Mutations in an antibody Fv designed against a cyanobacterial DUF3782 protein

Target, a DUF3782 domain-containing protein from Cyanophyceae: MEPAVLRLFQEKGIDVKEVYPRARTKRQGFAMEIDILAVDDTELVLVECKSRLSKDDVDEFVEKLTRFKDSFPHYRNFKAYGSVAGIEINEGIDRYAYRQGLFVIKPSGEGVAIANDDDFQPTAW

Starting Fv: VH: QVQLVQSGAEVKKPGASVKVSCKASGYIFLAHDIHWVRQAPGQGLEWVGWIFIFLGLPFYAQKFRGRVTMTRDTSISTAYMELSRLRSDDTAVYYCARLPSSKYDPDDFSGPWGRGTLVTVSS VL: QAVLTQPPSVSGAPGQRVTISCTGSSSLNLEDYDVHWYQQLPGTAPKLLIYEDNKRPSGVPDRFSGSKSGTSASLAITGLQAEDEADYYCQSGGDQYNPVVFGGGTQLTVL

Modelled complex:
């Protein structure tokens, strides 16, 4: 069964095909862990998941995105996008993440959905 | 109070499958992952896998890939682990648990475990 | 292969201090991961005792403490009591194929 996260991004035109949970590197000075890394041949999405998503969580994730290619140099030439996922999102944090160029994944019915509207343009990192 | 209530003991023959349930209460089910850990008689703890409840995305220990399926039903706050092609060395108590994670509210983490489900595989 | 090694058993008298070690294999550097400890009383499910190397959940007495240095972690129990007789497990992260690793367990006997 194809993971739901792949379908979400494929529907947004990012044709990711493989998912790596807890992608990490132990390189000294560059240690990093990614909750979910969804990848195809030219593009990828980092997904950061929190039960309660705060502004500080978004800021920390943006910092992680700016360091991602230093920690994972194999992906240097990929288009890298970011997404946050949260069950409880403090007031305005979904709009804040949107303004940072991040996808926002929220509960929707019995599953999840990308909350960003059709005008959203994701930041490449 | 946070609880994980597991289904009852199972006796299975080699080659069969078993599906263990884990019903969560007292917290937001979508907000936390569920881990499955087993313990054979007289042995230590062995991680089987986890499921990322929010996304429905399971991750399995390499030893169990191809034989284990982890799912959840968010409408009844229940996680499931199904183990197929059972053999005698799969006899164990199977626990569901919330393990520590920096992604959740960390200040007073208790980390509940279910009481365990004994699965006995015998001919 | 990522492995956590614990002594199979330790013992102590009431009132004494004991320590239980947890050492990562060459492929598992404990500096990179939080270490957690669990107590399993006979016939019961494991219970979280120490998390994030040295933090105690509510309800765990301060005679239980954790530490980590280099590639090794340690659980210390002071003022040993008969009810401390249990199995103890350490747990850390691992790799992308096995992201959770438990130690083999240590049986504590109170003499």
């Amino acid at each position: 069964m194809e993971p739901a996260v792949l379908r979400l991004f494929q529907e947004k035109g990012i044709d990711v095909k493989e998912v790596y949970p807890r992608a990490r590197t132990k390189r000294q000075g560059f240690a990093m862990e990614i909750d979910i890394l969804a990848v195809d041949d030219t593009e990828l999405v980092l997904v950061e998941c929190k039960s309660r998503l705060s502004k500080d969580d978004v800021d920390e994730f943006v910092e992680k995105l700016t360091r991602f290619k230093d920690s994972f140099p194999h992906y240097r030439n990929f288009k890298a996008y970011g997404s946050v996922a949260g069950i409880e999102i403090n007031e305005g944090i979904d709009r804040y993440a949107y303004r940072q160029g991040l996808f926002v994944i929220k509960p929707s019915g019995e599953g999840v959905a990308i909350a960003n509207d059709d005008d959203f343009q994701p930041t490449a990192w | 109070q946070v609880q994980l209530v597991q289904s009852g003991a199972e006796v299975k023959k080699p080659g069969a499958s078993v599906k263990v349930s884990c019903k969560a209460s007292g917290y937001i089910f979508l907000a936390h992952d569920i881990h499955w850990v087993r313990q054979a008689p007289g042995q230590g703890l062995e991680w089987v896998g986890w499921i990322f409840i929010f996304l429905g995305l399971p991750f399995y220990a390499q030893k169990f890939r191809g034989r284990v399926t982890m799912t959840r039903d968010t409408s009844i706050s229940t996680a499931y682990m199904e183990l197929s092609r059972l053999r005698s060395d799969d006899t164990a108590v199977y626990y569901c648990a919330r393990l520590p994670s920096s992604k959740y509210d960390p200040d007073d983490f208790s980390g509940p475990w279910g009481r365990g489900t004994l699965v006995t595989v015998s001919s | 292969q990522a492995v956590l090694t614990q002594p199979p058993s330790v013992s102590g008298a009431p009132g004494q201090r004991v320590t239980i070690s947890c050492t990562g294999s060459s492929s598992l550097n404990l500096e990179d991961y939080d270490v957690h400890w669990y107590q399993q009383l006979p016939g019961t499910a494991p219970k979280l005792l120490i998390y994030e190397d040295n933090k105690r959940p509510s309800g765990v007495p301060d005679r239980f403490s954790g530490s980590k240095s280099g590639t090794s972690a340690s659980l210390a129990i002071t003022g040993l009591q008969a009810e401390d007789e249990a199995d103890y497990y350490c747990q850390s992260g691992g790799d992308q194929y096995n992201p959770v690793v438990f130690g083999g367990g240590t049986q504590l006997t109170v003499l």

The site lies largely on the target's strands and adjoining loops. CDR-H2 covers a mostly nonpolar patch that includes I36, C49, I87 and V112. Nearby, VH K103 forms a salt bridge with D35, and VL Y33 rests against R24. Binder residues are marked VH or VL, unmarked residues belong to the target, and numbering is sequential along each chain. All structures and binding effects described here are computed, and none has been measured experimentally. Each variant is built on and compared with the template, the best design so far.

VH F54->I replaces a ring that lies against A85, G86, I87, P107 and V112. The mutation is predicted to be harmless but offers no advantage, so the template stays. Isoleucine gives up P107 and V112 and reaches C49, perhaps an even trade of nonpolar contacts.

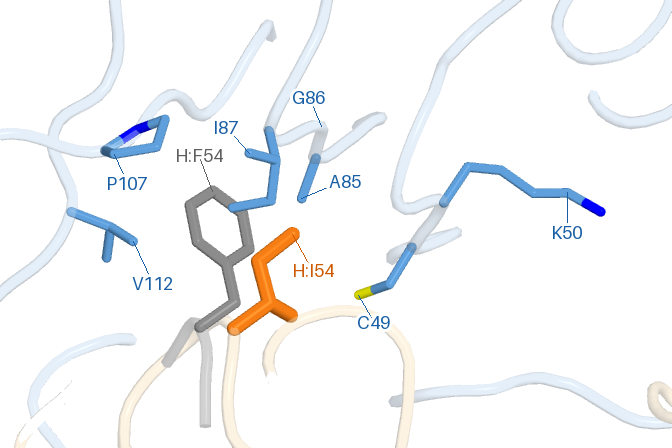
VH F54->I, with the old side chain in gray, the new one in orange, and target residues including C49, I87, P107 and V112 in blue. Here and below, any dashes link polar atoms that lie close in one sampled model; the text counts only contacts that most of the models share.

VH A31->L enlarges a CDR-H1 residue that only grazes S51 and I87. The modelled interaction is essentially unchanged, and alanine is kept. Leucine meets both residues more fully, apparently to little effect.

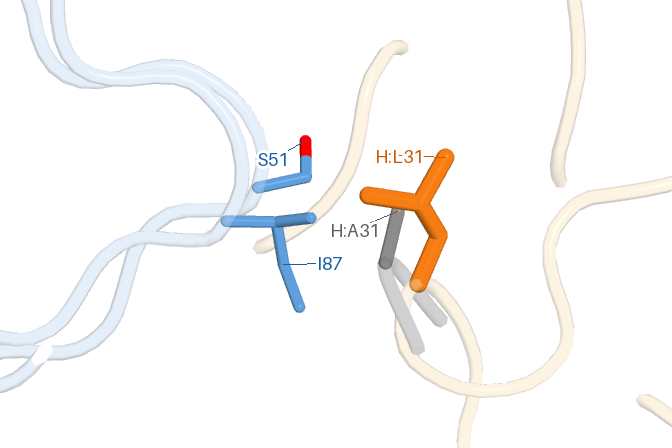
VH A31->L beside S51 and I87.

VH F52->L and VH F54->H alter the rings covering I36 and C49 and the patch around I87, respectively. The result is a predicted loss, and the pair is dropped. No reliable binding pose emerges, so contacts cannot show which mutation is responsible.

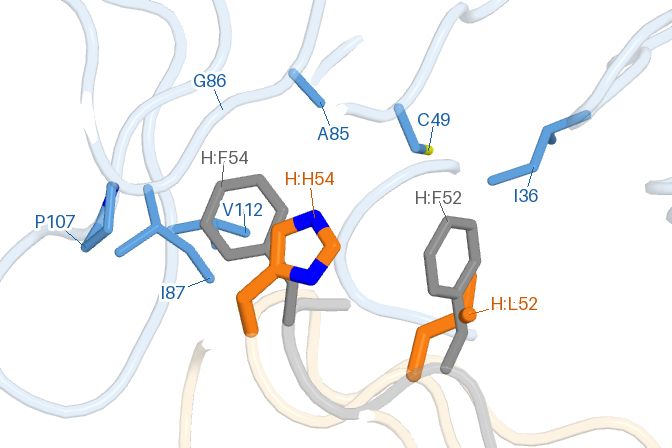
VH F52->L and VH F54->H with I36, C49, I87, P107 and V112.

VH F52->H puts a smaller, more polar ring in place of the one against I36 and C49. The modelled interaction gets much stronger, and this variant becomes the template. Histidine retains C49, while VH L55 trades V112 for C49 and VH F59 reaches I36. The smaller ring may let its neighbors settle more favorably.

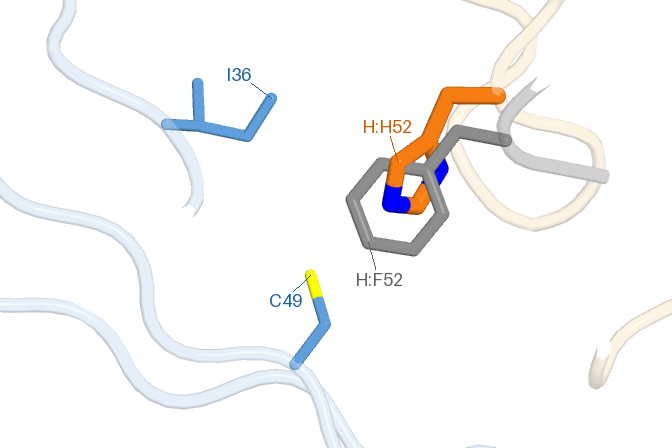
VH F52->H beside I36 and C49.

VH L57->E charges a residue lying on P3, V5 and I36, while VL D32->G trims one that touches K26 and has a backbone hydrogen bond to R24. Together they are predicted to be very harmful and are discarded. The complex cannot be modelled with confidence. A carboxylate on a nonpolar patch is a plausible cause, although glycine could also loosen CDR-L1.

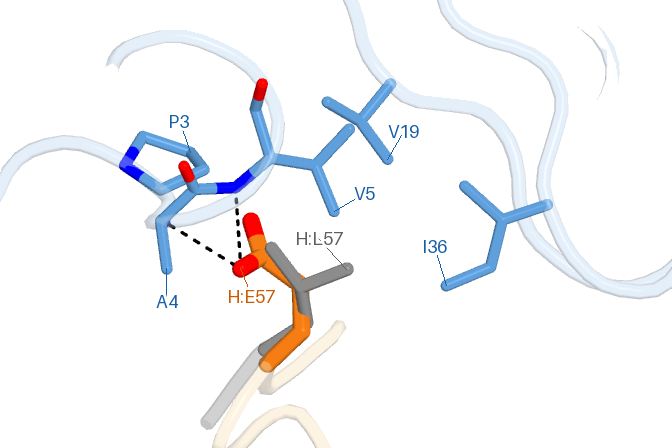
VH L57->E among P3, A4, V5, V19 and I36.

VH H52->S and VL Y33->N replace the rings touching C49 and R24, respectively, with small polar groups. The modelled interaction gets weaker, so both rings stay. Serine makes no lasting contact, and VH L55 loses C49. New hydrogen bonds, from the asparagine to R24 and from VH T74 to the E110 backbone, seem not to repay the lost packing.

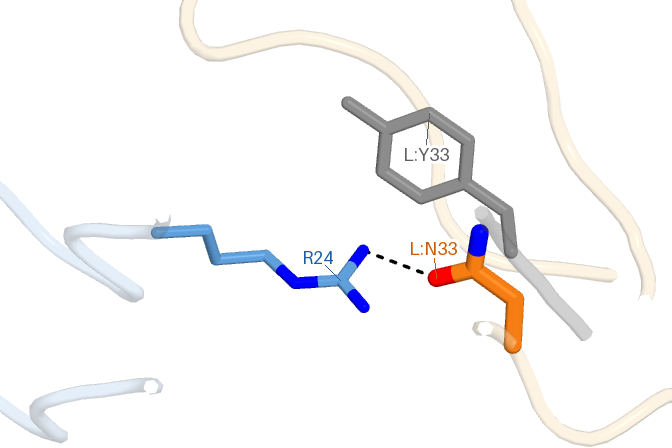
VL Y33->N beside R24.

VL Q96->R adds positive charge at a CDR-L3 position resting on Y20. The prediction hardly moves, and the template is unchanged. Arginine also lies against Y20, suggesting that either long side chain can supply this contact.

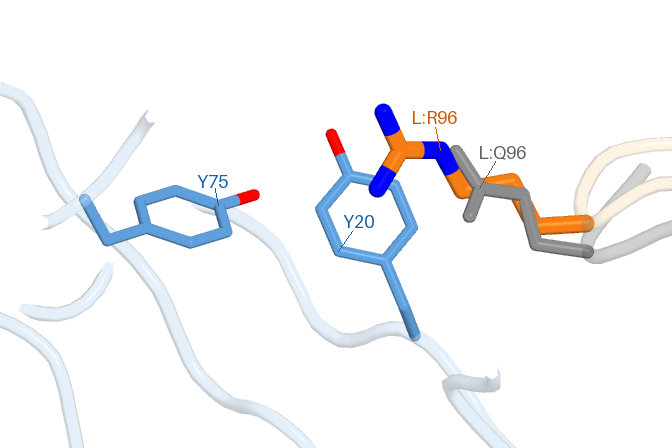
VL Q96->R with Y20 and Y75.

VH L30->T shortens a CDR-H1 side chain that leans on I87. This is predicted to be harmful, and leucine is retained. Threonine scarcely reaches I87, so the cost probably comes from lost hydrophobic contact.

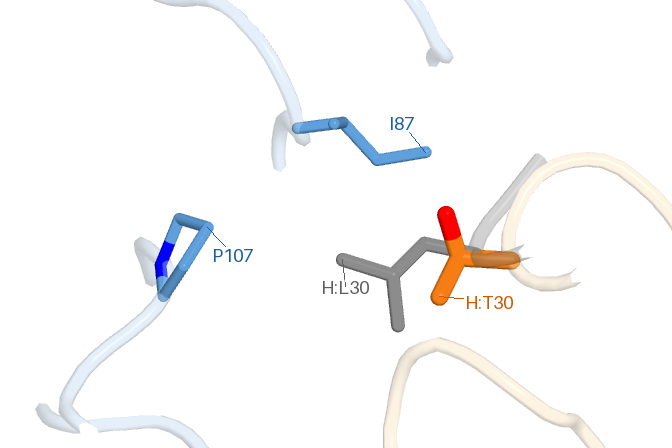
VH L30->T with I87 and P107.

VH G56->D, at a position that just brushes P3, is combined with VL Q96->R at the Y20 contact. The pair brings a predicted gain, and both enter the template. Arginine stays on Y20 and aspartate has no stable partner, but VH L57 gains V19, VH F59 gains Y20, and VH T74 forms a backbone hydrogen bond to E110. Since the arginine alone is neutral, the aspartate may adjust CDR-H2, acting either by itself or together with it.

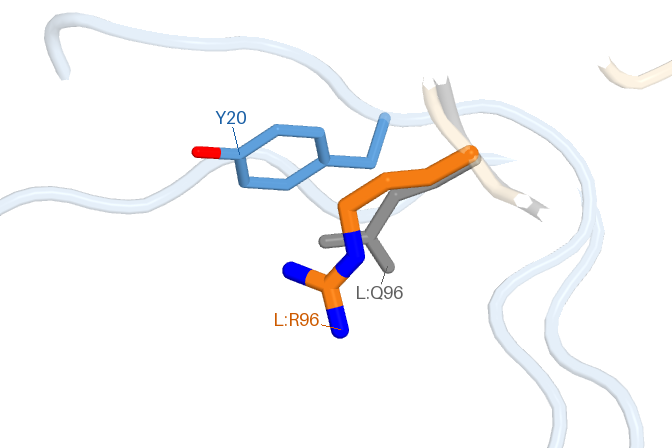
VL Q96->R beside Y20.

VL N98->I makes a CDR-L3 residue with no persistent target contact hydrophobic. A large predicted gain follows, and the mutation is carried forward. Isoleucine also stays off the target, yet VL G94 now forms a backbone hydrogen bond to R22, VL D95 lies against R22, and VH H52 reaches I36. The effect is probably indirect, through the shape or position of the loop.

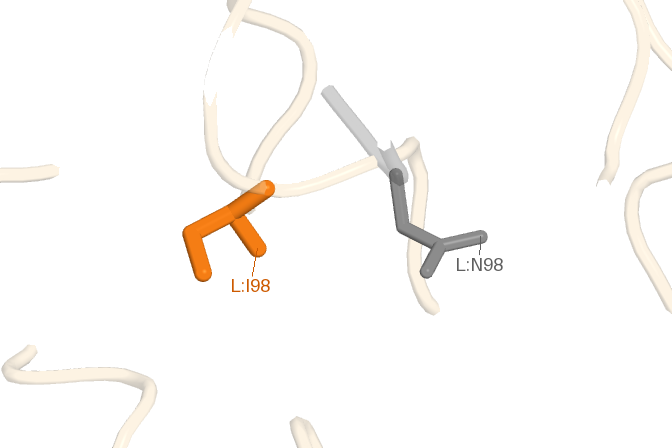
Close-up of VL N98->I.

VL Y33->F removes the hydroxyl from the ring against R24. The modelled interaction is about as strong as before, and tyrosine stays. Phenylalanine preserves the contact, which suggests that the ring matters more than its hydroxyl.

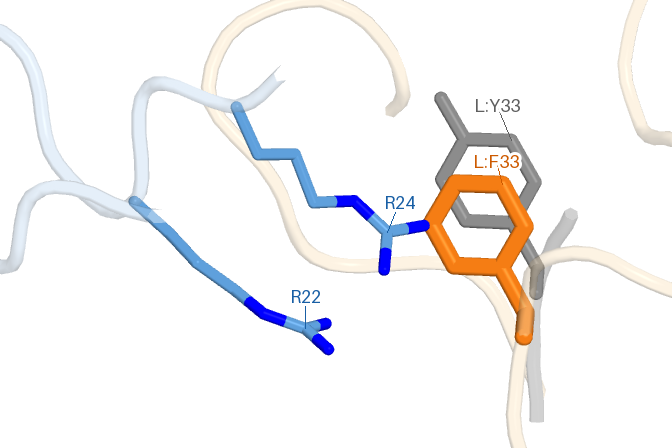
VL Y33->F with R22 and R24.

VH H52->N removes the ring on I36 and C49, and VL R96->Q reverts the arginine. In this template, that arginine touches Y20 and A23, pairs its backbone with those of P21 and R22, and hydrogen-bonds to Y75. The modelled interaction gets much weaker, and neither mutation is kept. Asparagine only skims I36 and C49, while glutamine loses the bonds to R22 and Y75 and finds the R24 backbone. VH F59 also leaves Y20, and VL D95 leaves R22, so looser contact on both chains may contribute.

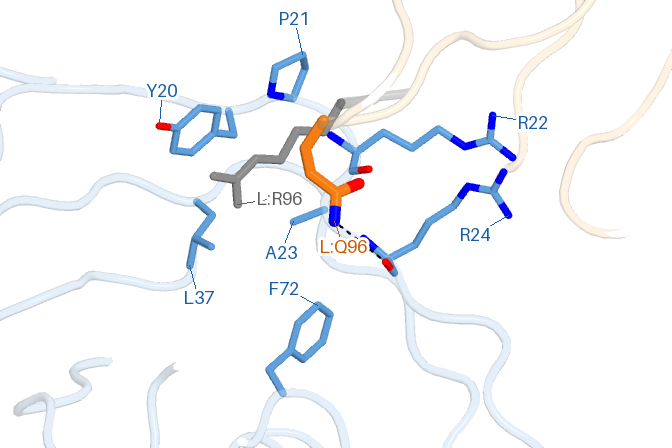
VL R96->Q with Y20 through R24, L37 and F72.

VH A31->W places a bulky ring where alanine lightly meets S51 and I87. Neither gain nor loss is predicted, and the template stands. Tryptophan covers S51, R52 and I87, and VH L55 gains V5, but VH H52 loses I36. As with leucine, extra contact here seems to add little overall.

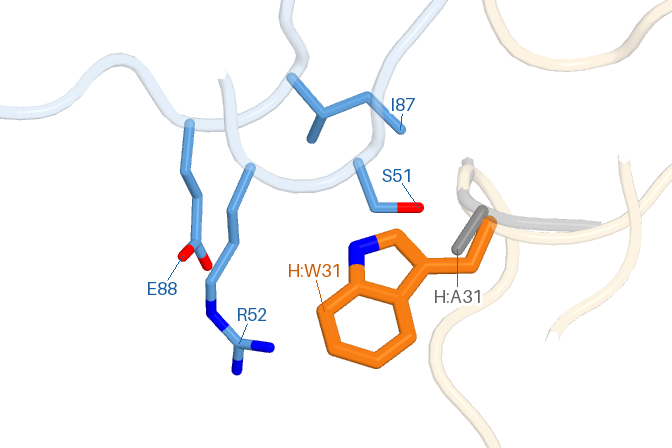
VH A31->W with S51, R52, I87 and E88.

VH H52->Y enlarges the ring on I36 and C49, while VL R96->Q again replaces the arginine that engages Y20 through A23 and Y75. The combination is predicted to be harmful and is set aside. Tyrosine keeps both partners, and glutamine exchanges the Y75 bond for one to the R24 backbone. The loss is milder than with asparagine in the same background, suggesting that a ring suits VH position 52, but it cannot be apportioned between the mutations.

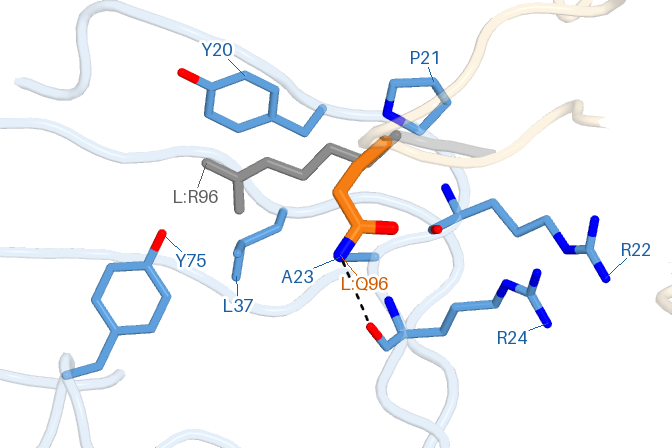
VL R96->Q with Y20 through R24, L37 and Y75.

VH F109->Y adds a hydroxyl to a CDR-H3 residue without sustained target contact. It is predicted to be harmless, with no benefit, and is not adopted. Tyrosine does not engage the target either, which probably explains the indifference.

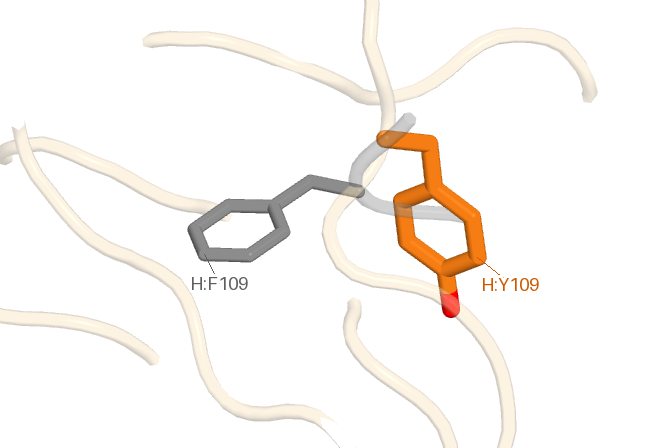
Close-up of VH F109->Y.

VL D32->Y changes the residue with a backbone hydrogen bond to R24, and VL Y97->G removes a ring that grazes A23, R24 and F72. The predicted loss is large, and the template is retained. The new tyrosine merely brushes K26, glycine holds no contact, VL Y33 leaves R24, VL G94 loses its bond to R22, and VH F59 loses Y20. The light-chain loops appear to shift unfavorably, despite new polar contacts that include a salt bridge from VL D34 to R24.

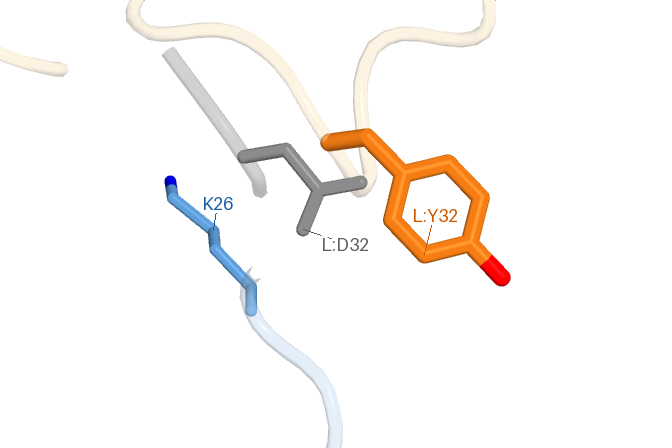
VL D32->Y beside K26.

The best design carries VH F52->H, VH G56->D, VL Q96->R and VL N98->I. Its interface is modelled with confidence and represents a large predicted gain over the start.

Final Fv: VH: QVQLVQSGAEVKKPGASVKVSCKASGYIFLAHDIHWVRQAPGQGLEWVGWIHIFLDLPFYAQKFRGRVTMTRDTSISTAYMELSRLRSDDTAVYYCARLPSSKYDPDDFSGPWGRGTLVTVSS VL: QAVLTQPPSVSGAPGQRVTISCTGSSSLNLEDYDVHWYQQLPGTAPKLLIYEDNKRPSGVPDRFSGSKSGTSASLAITGLQAEDEADYYCQSGGDRYIPVVFGGGTQLTVL

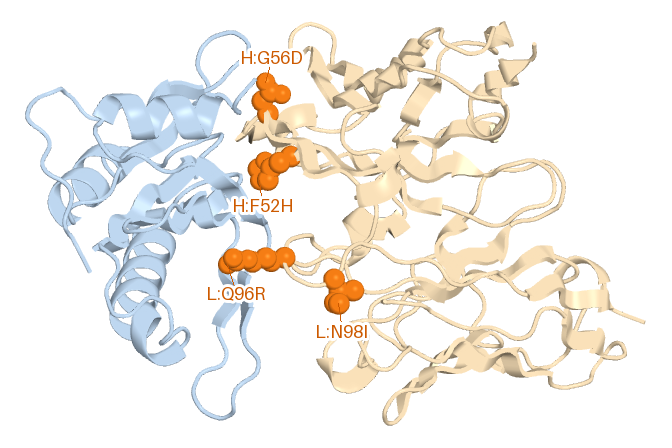
The final complex, with the target in pale blue, the binder in pale orange, and side chains that differ from the start as orange spheres.

Against this target, the predictions favor hydrophobic side chains over the nonpolar patch: VH L30 and VH F54 around I87, VH L55 on C49, VH L57 on V5 and I36, and VH F59 along V19 to P21. Isoleucine is tolerated in place of VH F54, and the compact histidine ring does best among the residues tried at VH position 52. Around the polar edge, the favored design has an aromatic ring at VL position 33 against R24 and CDR-L3 backbone bonds to P21 and R22, with VL R96 also reaching Y75. VH K103 pairs with D35 and the framework around VH T74 bonds to E110, though neither is tested by mutation. VL I98, and possibly VH D56, appear to help indirectly.

The predictions argue against shortening VH L30 to threonine and show no reward for bulk at VH position 31. On the less certain evidence of paired mutations, they also disfavor nonaromatic residues at VH position 52, histidine at VH position 54, negative charge at VH position 57, and replacement of VL D32 or VL Y97.